User: The target is an LXG domain-containing protein from Streptococcus: MSDASLRASVQKNEALKSKYQSVQNSIAWNGLSTKRGLASANALVDKCKDYLDKIDGNDGYGYLSNFRDKLSTDYETLKGYRDFVRDSNKAFMAMYEELGNHITALNSAISRDKNAYNKGKKFWERI

The starting nanobody, numbered sequentially, is: QVQLQESGGGLVQAGGSLRLSCAASGSTSSIFIMGWYRQAPGKEREFVAGITNGGNPGYADSVKGRFTISRDNAKNTVYLQMNSLKPEDTAVYYCAVLLKTRGGFRPYEEESYDYWGQGTQVTVSS

Co-folded model of the target and the binder:
Amino acid sequence: MSDASLRASVQKNEALKSKYQSVQNSIAWNGLSTKRGLASANALVDKCKDYLDKIDGNDGYGYLSNFRDKLSTDYETLKGYRDFVRDSNKAFMAMYEELGNHITALNSAISRDKNAYNKGKKFWERI
Amino acid sequence: QVQLQESGGGLVQAGGSLRLSCAASGSTSSIFIMGWYRQAPGKEREFVAGITNGGNPGYADSVKGRFTISRDNAKNTVYLQMNSLKPEDTAVYYCAVLLKTRGGFRPYEEESYDYWGQGTQVTVSS
Repeated sequence: MSDASLRASVQKNEALKSKYQSVQNSIAWNGLSTKRGLASANALVDKCKDYLDKIDGNDGYGYLSNFRDKLSTDYETLKGYRDFVRDSNKAFMAMYEELGNHITALNSAISRDKNAYNKGKKFWERI
Repeated sequence: QVQLQESGGGLVQAGGSLRLSCAASGSTSSIFIMGWYRQAPGKEREFVAGITNGGNPGYADSVKGRFTISRDNAKNTVYLQMNSLKPEDTAVYYCAVLLKTRGGFRPYEEESYDYWGQGTQVTVSS
């Protein structure tokens, strides 16, 4: 490749790398799952399940059937919210990792093209 | 299995600068975030800054523009350059590491961090 083509490739790839790093930064520090705690949601889901198990495991609590049915409905709603936040967090982390793979490939291409451009050049001519 | 050694704390005049360092040793290949928390007397420990193994920094709003975090992966060391220091920055500063985990993480919650340093005192006089 010519020097002009090598310089253009480096510039293009550095710009793309910067864009990918910006998205990674947003995922790592500004994503929904990074700012929401799952511990409280997990504890509440677990507590609801414990109460349901106690009611269902003891015939003496049959008079609580209307409460039990409402609690079961609320439990499923809370579990659904918890699962959505958890699954969203996993999806964002997968995207973060894939961007990292692309950045690694861009770093290799940038390094290769810089080395080819700099071959045989004085230090003040290098990029 | 990770040991953390902080350094660089001390006494400084308001408007001055300090540079904190934290060197990690042991099983360092799994470290995802190296970061800093601080605890002022009578206050809860709070996030200051963190940086991923890919070099993506994050800052608390109270320090943005004044503090800069950087990381040397070859030395497994994180640095916190603190400029324009204010008396409200006075605290014990703790280095912390968050290990790479399967799935998501919560970098602003101190419970997410697996290893902690002993802390280094920063005192900013008026």

Expert: All structures and outcomes here are computational predictions, not experimental measurements.

User: What happens with the binder substitutions glycine 58 to threonine, phenylalanine 105 to tyrosine and glutamate 109 to phenylalanine?

Expert: This step is predicted to be damaging, so the starting design remains the template. Originally, Phe105 in CDR3 rests against target Ala28 and Met93, while binder Gly58 and Glu109 make only glancing contacts. The variant cannot be placed reliably, leaving the cause unclear.

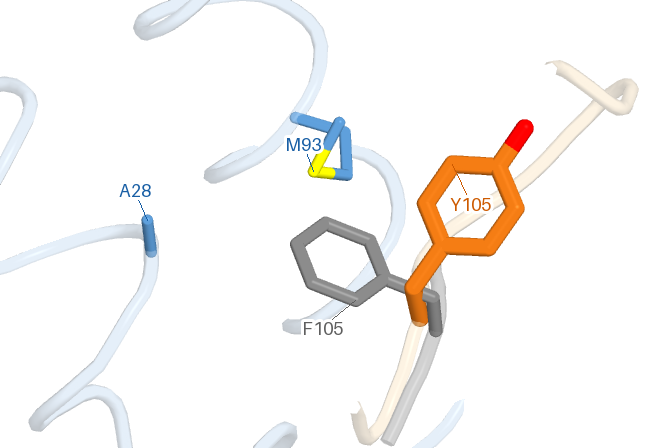
Phenylalanine 105 to tyrosine, overlaid on the template pose near target Ala28 and Met93, with the old side chain gray, the new orange and the target blue. Throughout, dashed lines are the polar contacts of just the one model drawn; the text counts only contacts that most of the models share.

User: And glycine 54 to arginine, arginine 106 to tyrosine and tyrosine 108 to arginine?

Expert: The combination scores above the template and replaces it. In CDR2, Arg54 reaches where glycine had no lasting contact, lying against target Gln24, Tyr96 and Gly100 and hydrogen bonding to Thr104 and the Gly100 backbone. In CDR3, position 106 trades target Gly37 for Leu32, Ser33, Lys35 and Asn89, while Arg108 preserves tyrosine's hold on target Trp29. Binder Lys100 also gains a salt bridge to target Glu97. The wider footprint probably explains the gain.

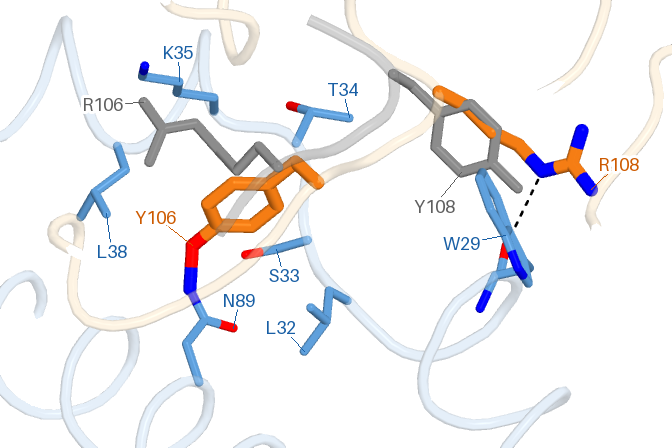
Arginine 106 to tyrosine and tyrosine 108 to arginine, near target Trp29, Leu32, Lys35 and Asn89.

User: What about phenylalanine 32 to tyrosine, asparagine 53 to tyrosine and tyrosine 106 to tryptophan?

Expert: They are predicted to be harmful and are dropped. In CDR1, Phe32 sits against target Met93 and Tyr96, whereas the more polar tyrosine only grazes Tyr96. Binder position 53 switches its hydrogen bond from target Tyr96 to Glu97, and Trp106 exchanges tyrosine's broad contacts for target Trp29.

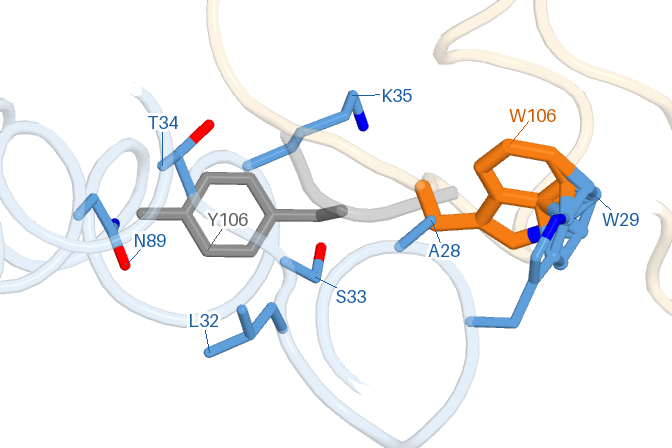
Tyrosine 106 to tryptophan, near target Trp29, Leu32 and Asn89.

User: Proline 57 to isoleucine, arginine 102 to aspartate and arginine 108 to leucine?

Expert: These are predicted to be tolerated, and the template stays. Ile57, like proline, skims target Asn25 and Trp29, and Asp102 picks up only a faint contact with target Lys90. Leu108 cannot make arginine's hydrogen bond to the target Trp29 backbone but still leans on that residue, which may suffice.

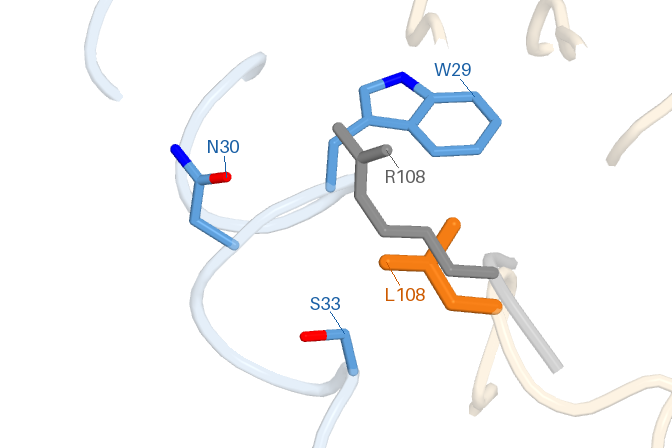
Arginine 108 to leucine, beside target Trp29, Asn30 and Ser33.

User: How do arginine 54 to valine, tyrosine 106 to aspartate and proline 107 to glutamate fare?

Expert: They score far below the template, with no dependable binding arrangement. Valine is probably too short to replace binder Arg54, and acidic side chains may poorly suit the surfaces that Tyr106 and Pro107 covered, including target Leu32 and Trp29.

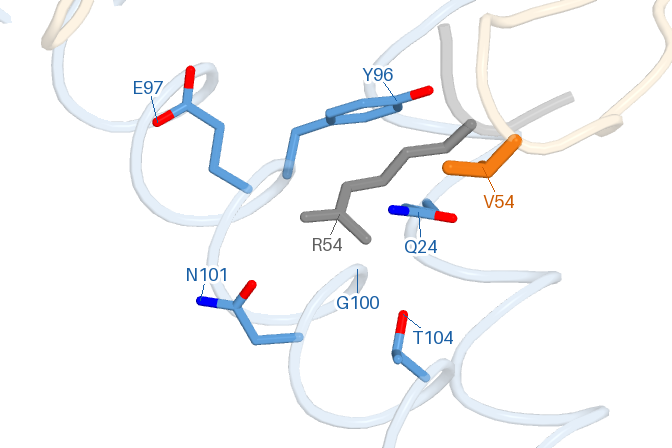
Arginine 54 to valine, near target Gln24, Tyr96 and Thr104.

User: Threonine 52 to serine with arginine 108 to methionine?

Expert: The pair is predicted to be harmless but brings no gain, so the template is unchanged. Ser52 in CDR2 keeps the hydrogen bond to target Tyr96 but, lacking threonine's methyl group, loses the packing against Trp29. Binder Met108 retains contact with target Trp29 without the hydrogen bond, as leucine did.

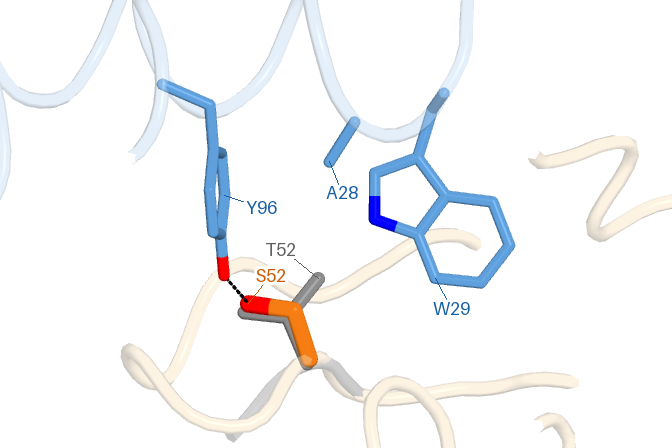
Threonine 52 to serine, beside target Ala28, Trp29 and Tyr96.

User: What do asparagine 53 to aspartate and proline 107 to leucine do?

Expert: Together they are predicted to stabilize the complex, giving a new template. Binder Pro107 contacted only target Trp29; leucine adds Ala28 and Leu32, plus a backbone hydrogen bond with Leu32. A larger hydrophobic side chain and a freer backbone plausibly fit better here. Binder Asp53 keeps the hydrogen bond to target Tyr96, although it sits near the similarly charged Glu97.

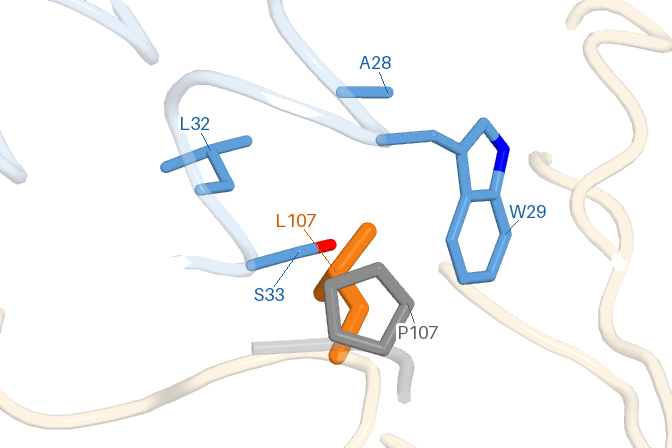
Proline 107 to leucine, among target Ala28, Trp29, Leu32 and Ser33.

User: And arginine 54 to lysine with glycine 58 to proline?

Expert: This step is predicted to be severely damaging, and no reliable pose emerges. Lysine keeps the charge but may not reproduce arginine's hydrogen bonds to target Gly100 and Thr104. Alternatively, proline may distort CDR2 beside target Trp29.

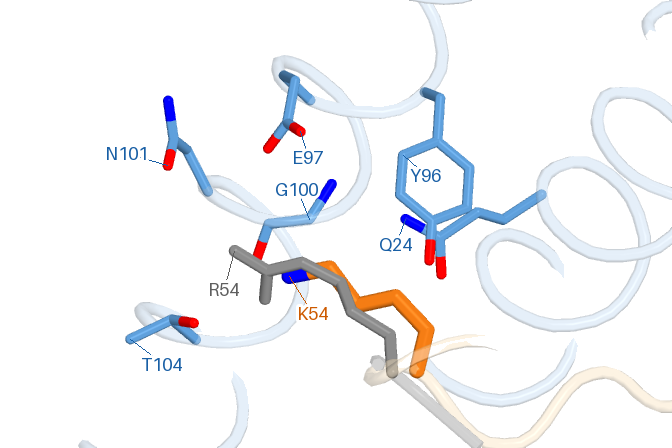
Arginine 54 to lysine, overlaid on the template pose near target Tyr96, Gly100 and Thr104.

User: Lysine 100 to histidine, tyrosine 106 to leucine and arginine 108 to tyrosine?

Expert: This CDR3 variant scores below the template. His100, shorter and mostly neutral, loses the salt bridge to target Glu97. Leu106 gives up tyrosine's contacts, now with target Leu32, Leu38 and Val85, and position 108 leaves target Ser33 to brush Arg36.

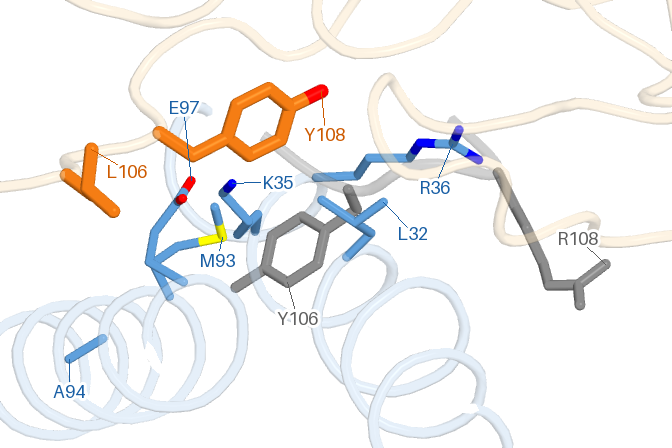
Tyrosine 106 to leucine and arginine 108 to tyrosine, with the template overlaid on the new pose near target Leu32, Arg36 and Glu97.

User: What about aspartate 53 to lysine and glycine 58 to serine?

Expert: They are predicted to destabilize the complex greatly. Lys53 removes the like-charge pairing with target Glu97, but loses the hydrogen bond to Tyr96 and finds no steady partner. Ser58 engages target Trp29 more than glycine did, yet binder Phe32, Thr52 and Arg54 each lose a contact, suggesting a disturbed fit.

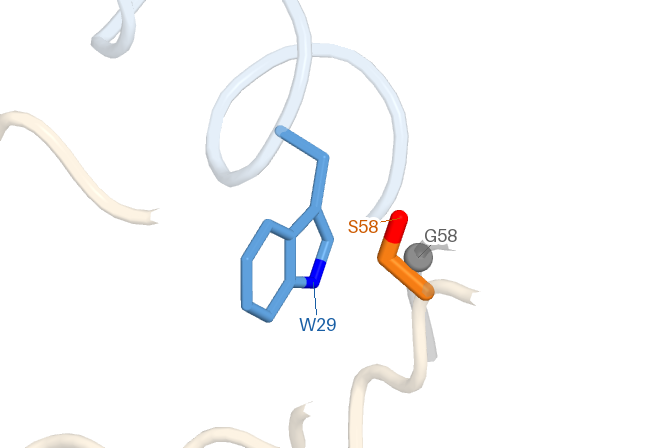
Glycine 58 to serine, beside target Trp29.

User: Arginine 54 to glycine and leucine 107 to proline?

Expert: Restoring these starting residues is predicted to be very harmful. Gly54 retains only a trace of contact with target Tyr96, and Pro107 keeps target Trp29 but loses Ala28 and Leu32. This supports the value of binder Arg54 and Leu107 without separating their contributions.

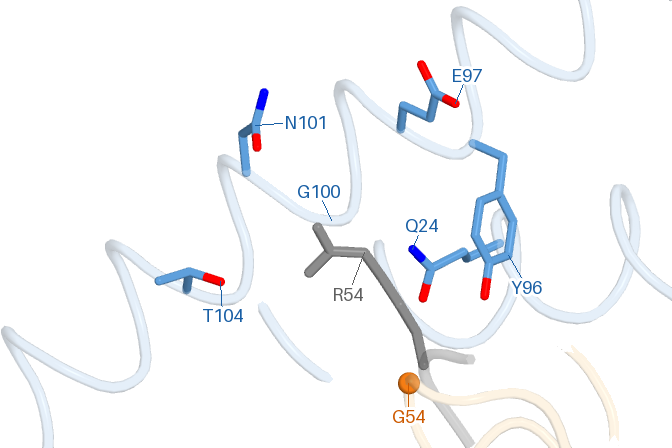
Arginine 54 to glycine, near target Gln24, Tyr96, Gly100 and Thr104.

User: Glycine 103 to serine, glycine 104 to asparagine and phenylalanine 105 to tyrosine?

Expert: This step is predicted to be advantageous and becomes the template. Where glycine hardly reached the target, the amide-bearing Asn104 hydrogen bonds to target Asn89 and rests against Lys90, a plausible source of the gain. Binder Ser103 stays peripheral. Tyr105 keeps phenylalanine's contacts with target Asn89 and Met93, suggesting that it was not the main problem in the first step.

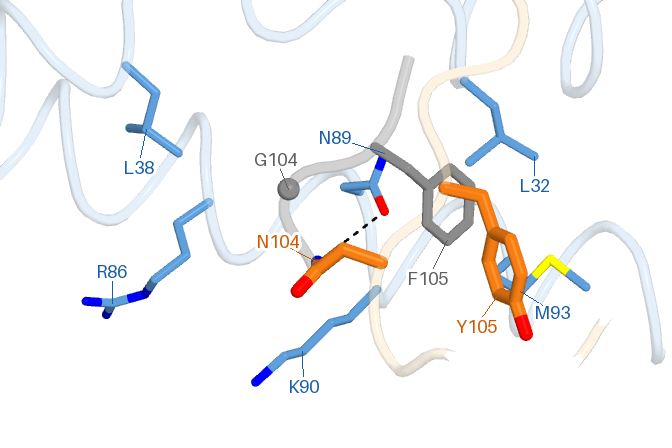
Phenylalanine 105 to tyrosine and glycine 104 to asparagine, near target Asn89, Lys90 and Met93.

User: How about proline 57 to isoleucine, lysine 100 to phenylalanine and tyrosine 113 to arginine?

Expert: The result scores far below the template, and the binder shifts. Phe100 lies against target Met93 and Glu97 but cannot form lysine's salt bridge. Ile57 loses proline's backbone hydrogen bond to target Asn25, and Arg113 loses tyrosine's light contact with target Trp29.

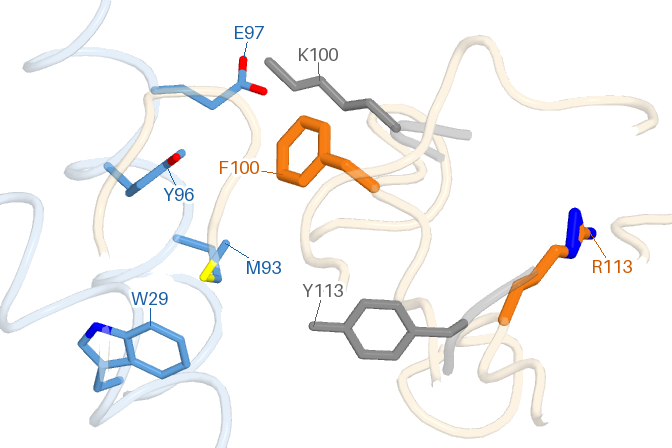
Lysine 100 to phenylalanine and tyrosine 113 to arginine, with target Trp29, Met93 and Glu97.

User: And glycine 58 to tyrosine, lysine 100 to leucine and tyrosine 113 to leucine?

Expert: These are predicted to be highly damaging, again with a shifted pose. Leu100 keeps target Met93 but forfeits the salt bridge, and Leu113 has no consistent contact. Tyr58 presses on target Trp29 while framework Phe47 loses it, so the added bulk may displace the binder.

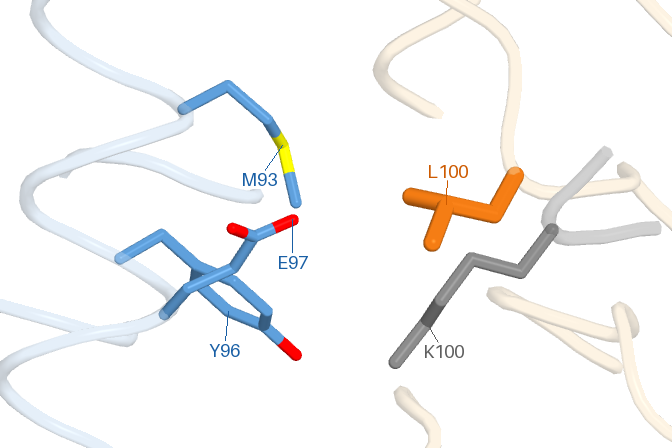
Lysine 100 to leucine, near target Met93, Tyr96 and Glu97.

User: Phenylalanine 32 to tyrosine, glycine 50 to valine and glutamate 109 to asparagine?

Expert: They are predicted to destabilize the complex sharply, and the template stands. The variant's placement is too uncertain to read new contacts. The substitutions may disturb binder Phe32 against target Met93 and Tyr96, crowd target Trp29 beside binder position 50, or cost Glu109's hydrogen bond to the target Lys35 backbone.

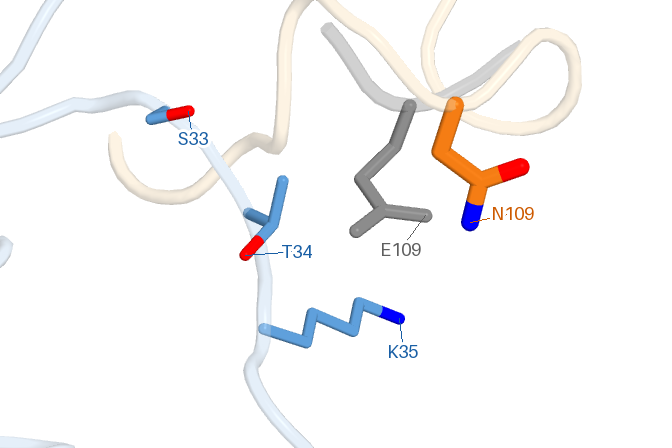
Glutamate 109 to asparagine, overlaid on the template pose near target Ser33, Thr34 and Lys35.

User: Which design is best overall?

Expert: The one carrying Asp53, Arg54, Ser103, Asn104, Tyr105, Tyr106, Leu107 and Arg108 scores far above the start, with a moderately confident predicted interface. Its sequence is: QVQLQESGGGLVQAGGSLRLSCAASGSTSSIFIMGWYRQAPGKEREFVAGITDRGNPGYADSVKGRFTISRDNAKNTVYLQMNSLKPEDTAVYYCAVLLKTRSNYYLREEESYDYWGQGTQVTVSS

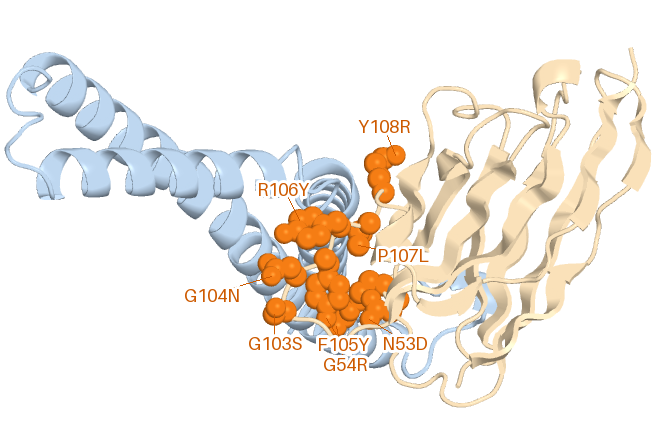
The whole final complex, with the target pale blue, the binder pale orange and side chains that differ from the start as orange spheres.

User: What does this target want from a binder?

Expert: The predictions favor hydrophobic packing around target Trp29, Met93 and Tyr96, edged with polar contacts. Because substitutions came in groups, individual preferences are inferences.

On the binder, that means Phe32, Ile33 and Phe47 for packing, a small hydroxyl side chain at 52 and aspartate or asparagine at 53 to hydrogen bond with target Tyr96, and arginine's long reach at 54. In CDR3, the predictions favor positively charged Lys100 opposite target Glu97, Asn104 at target Asn89, an aromatic ring at 105, tyrosine at 106, leucine at 107 against target Trp29 and Leu32, and Glu109 beside target Lys35. Binder position 108 appears more permissive, accepting leucine or methionine in an earlier template.

The predictions argue against enlarging binder Gly58, adding a hydroxyl to Phe32, or replacing Arg54, Lys100 or Tyr106: every step containing such a substitution scores below its template.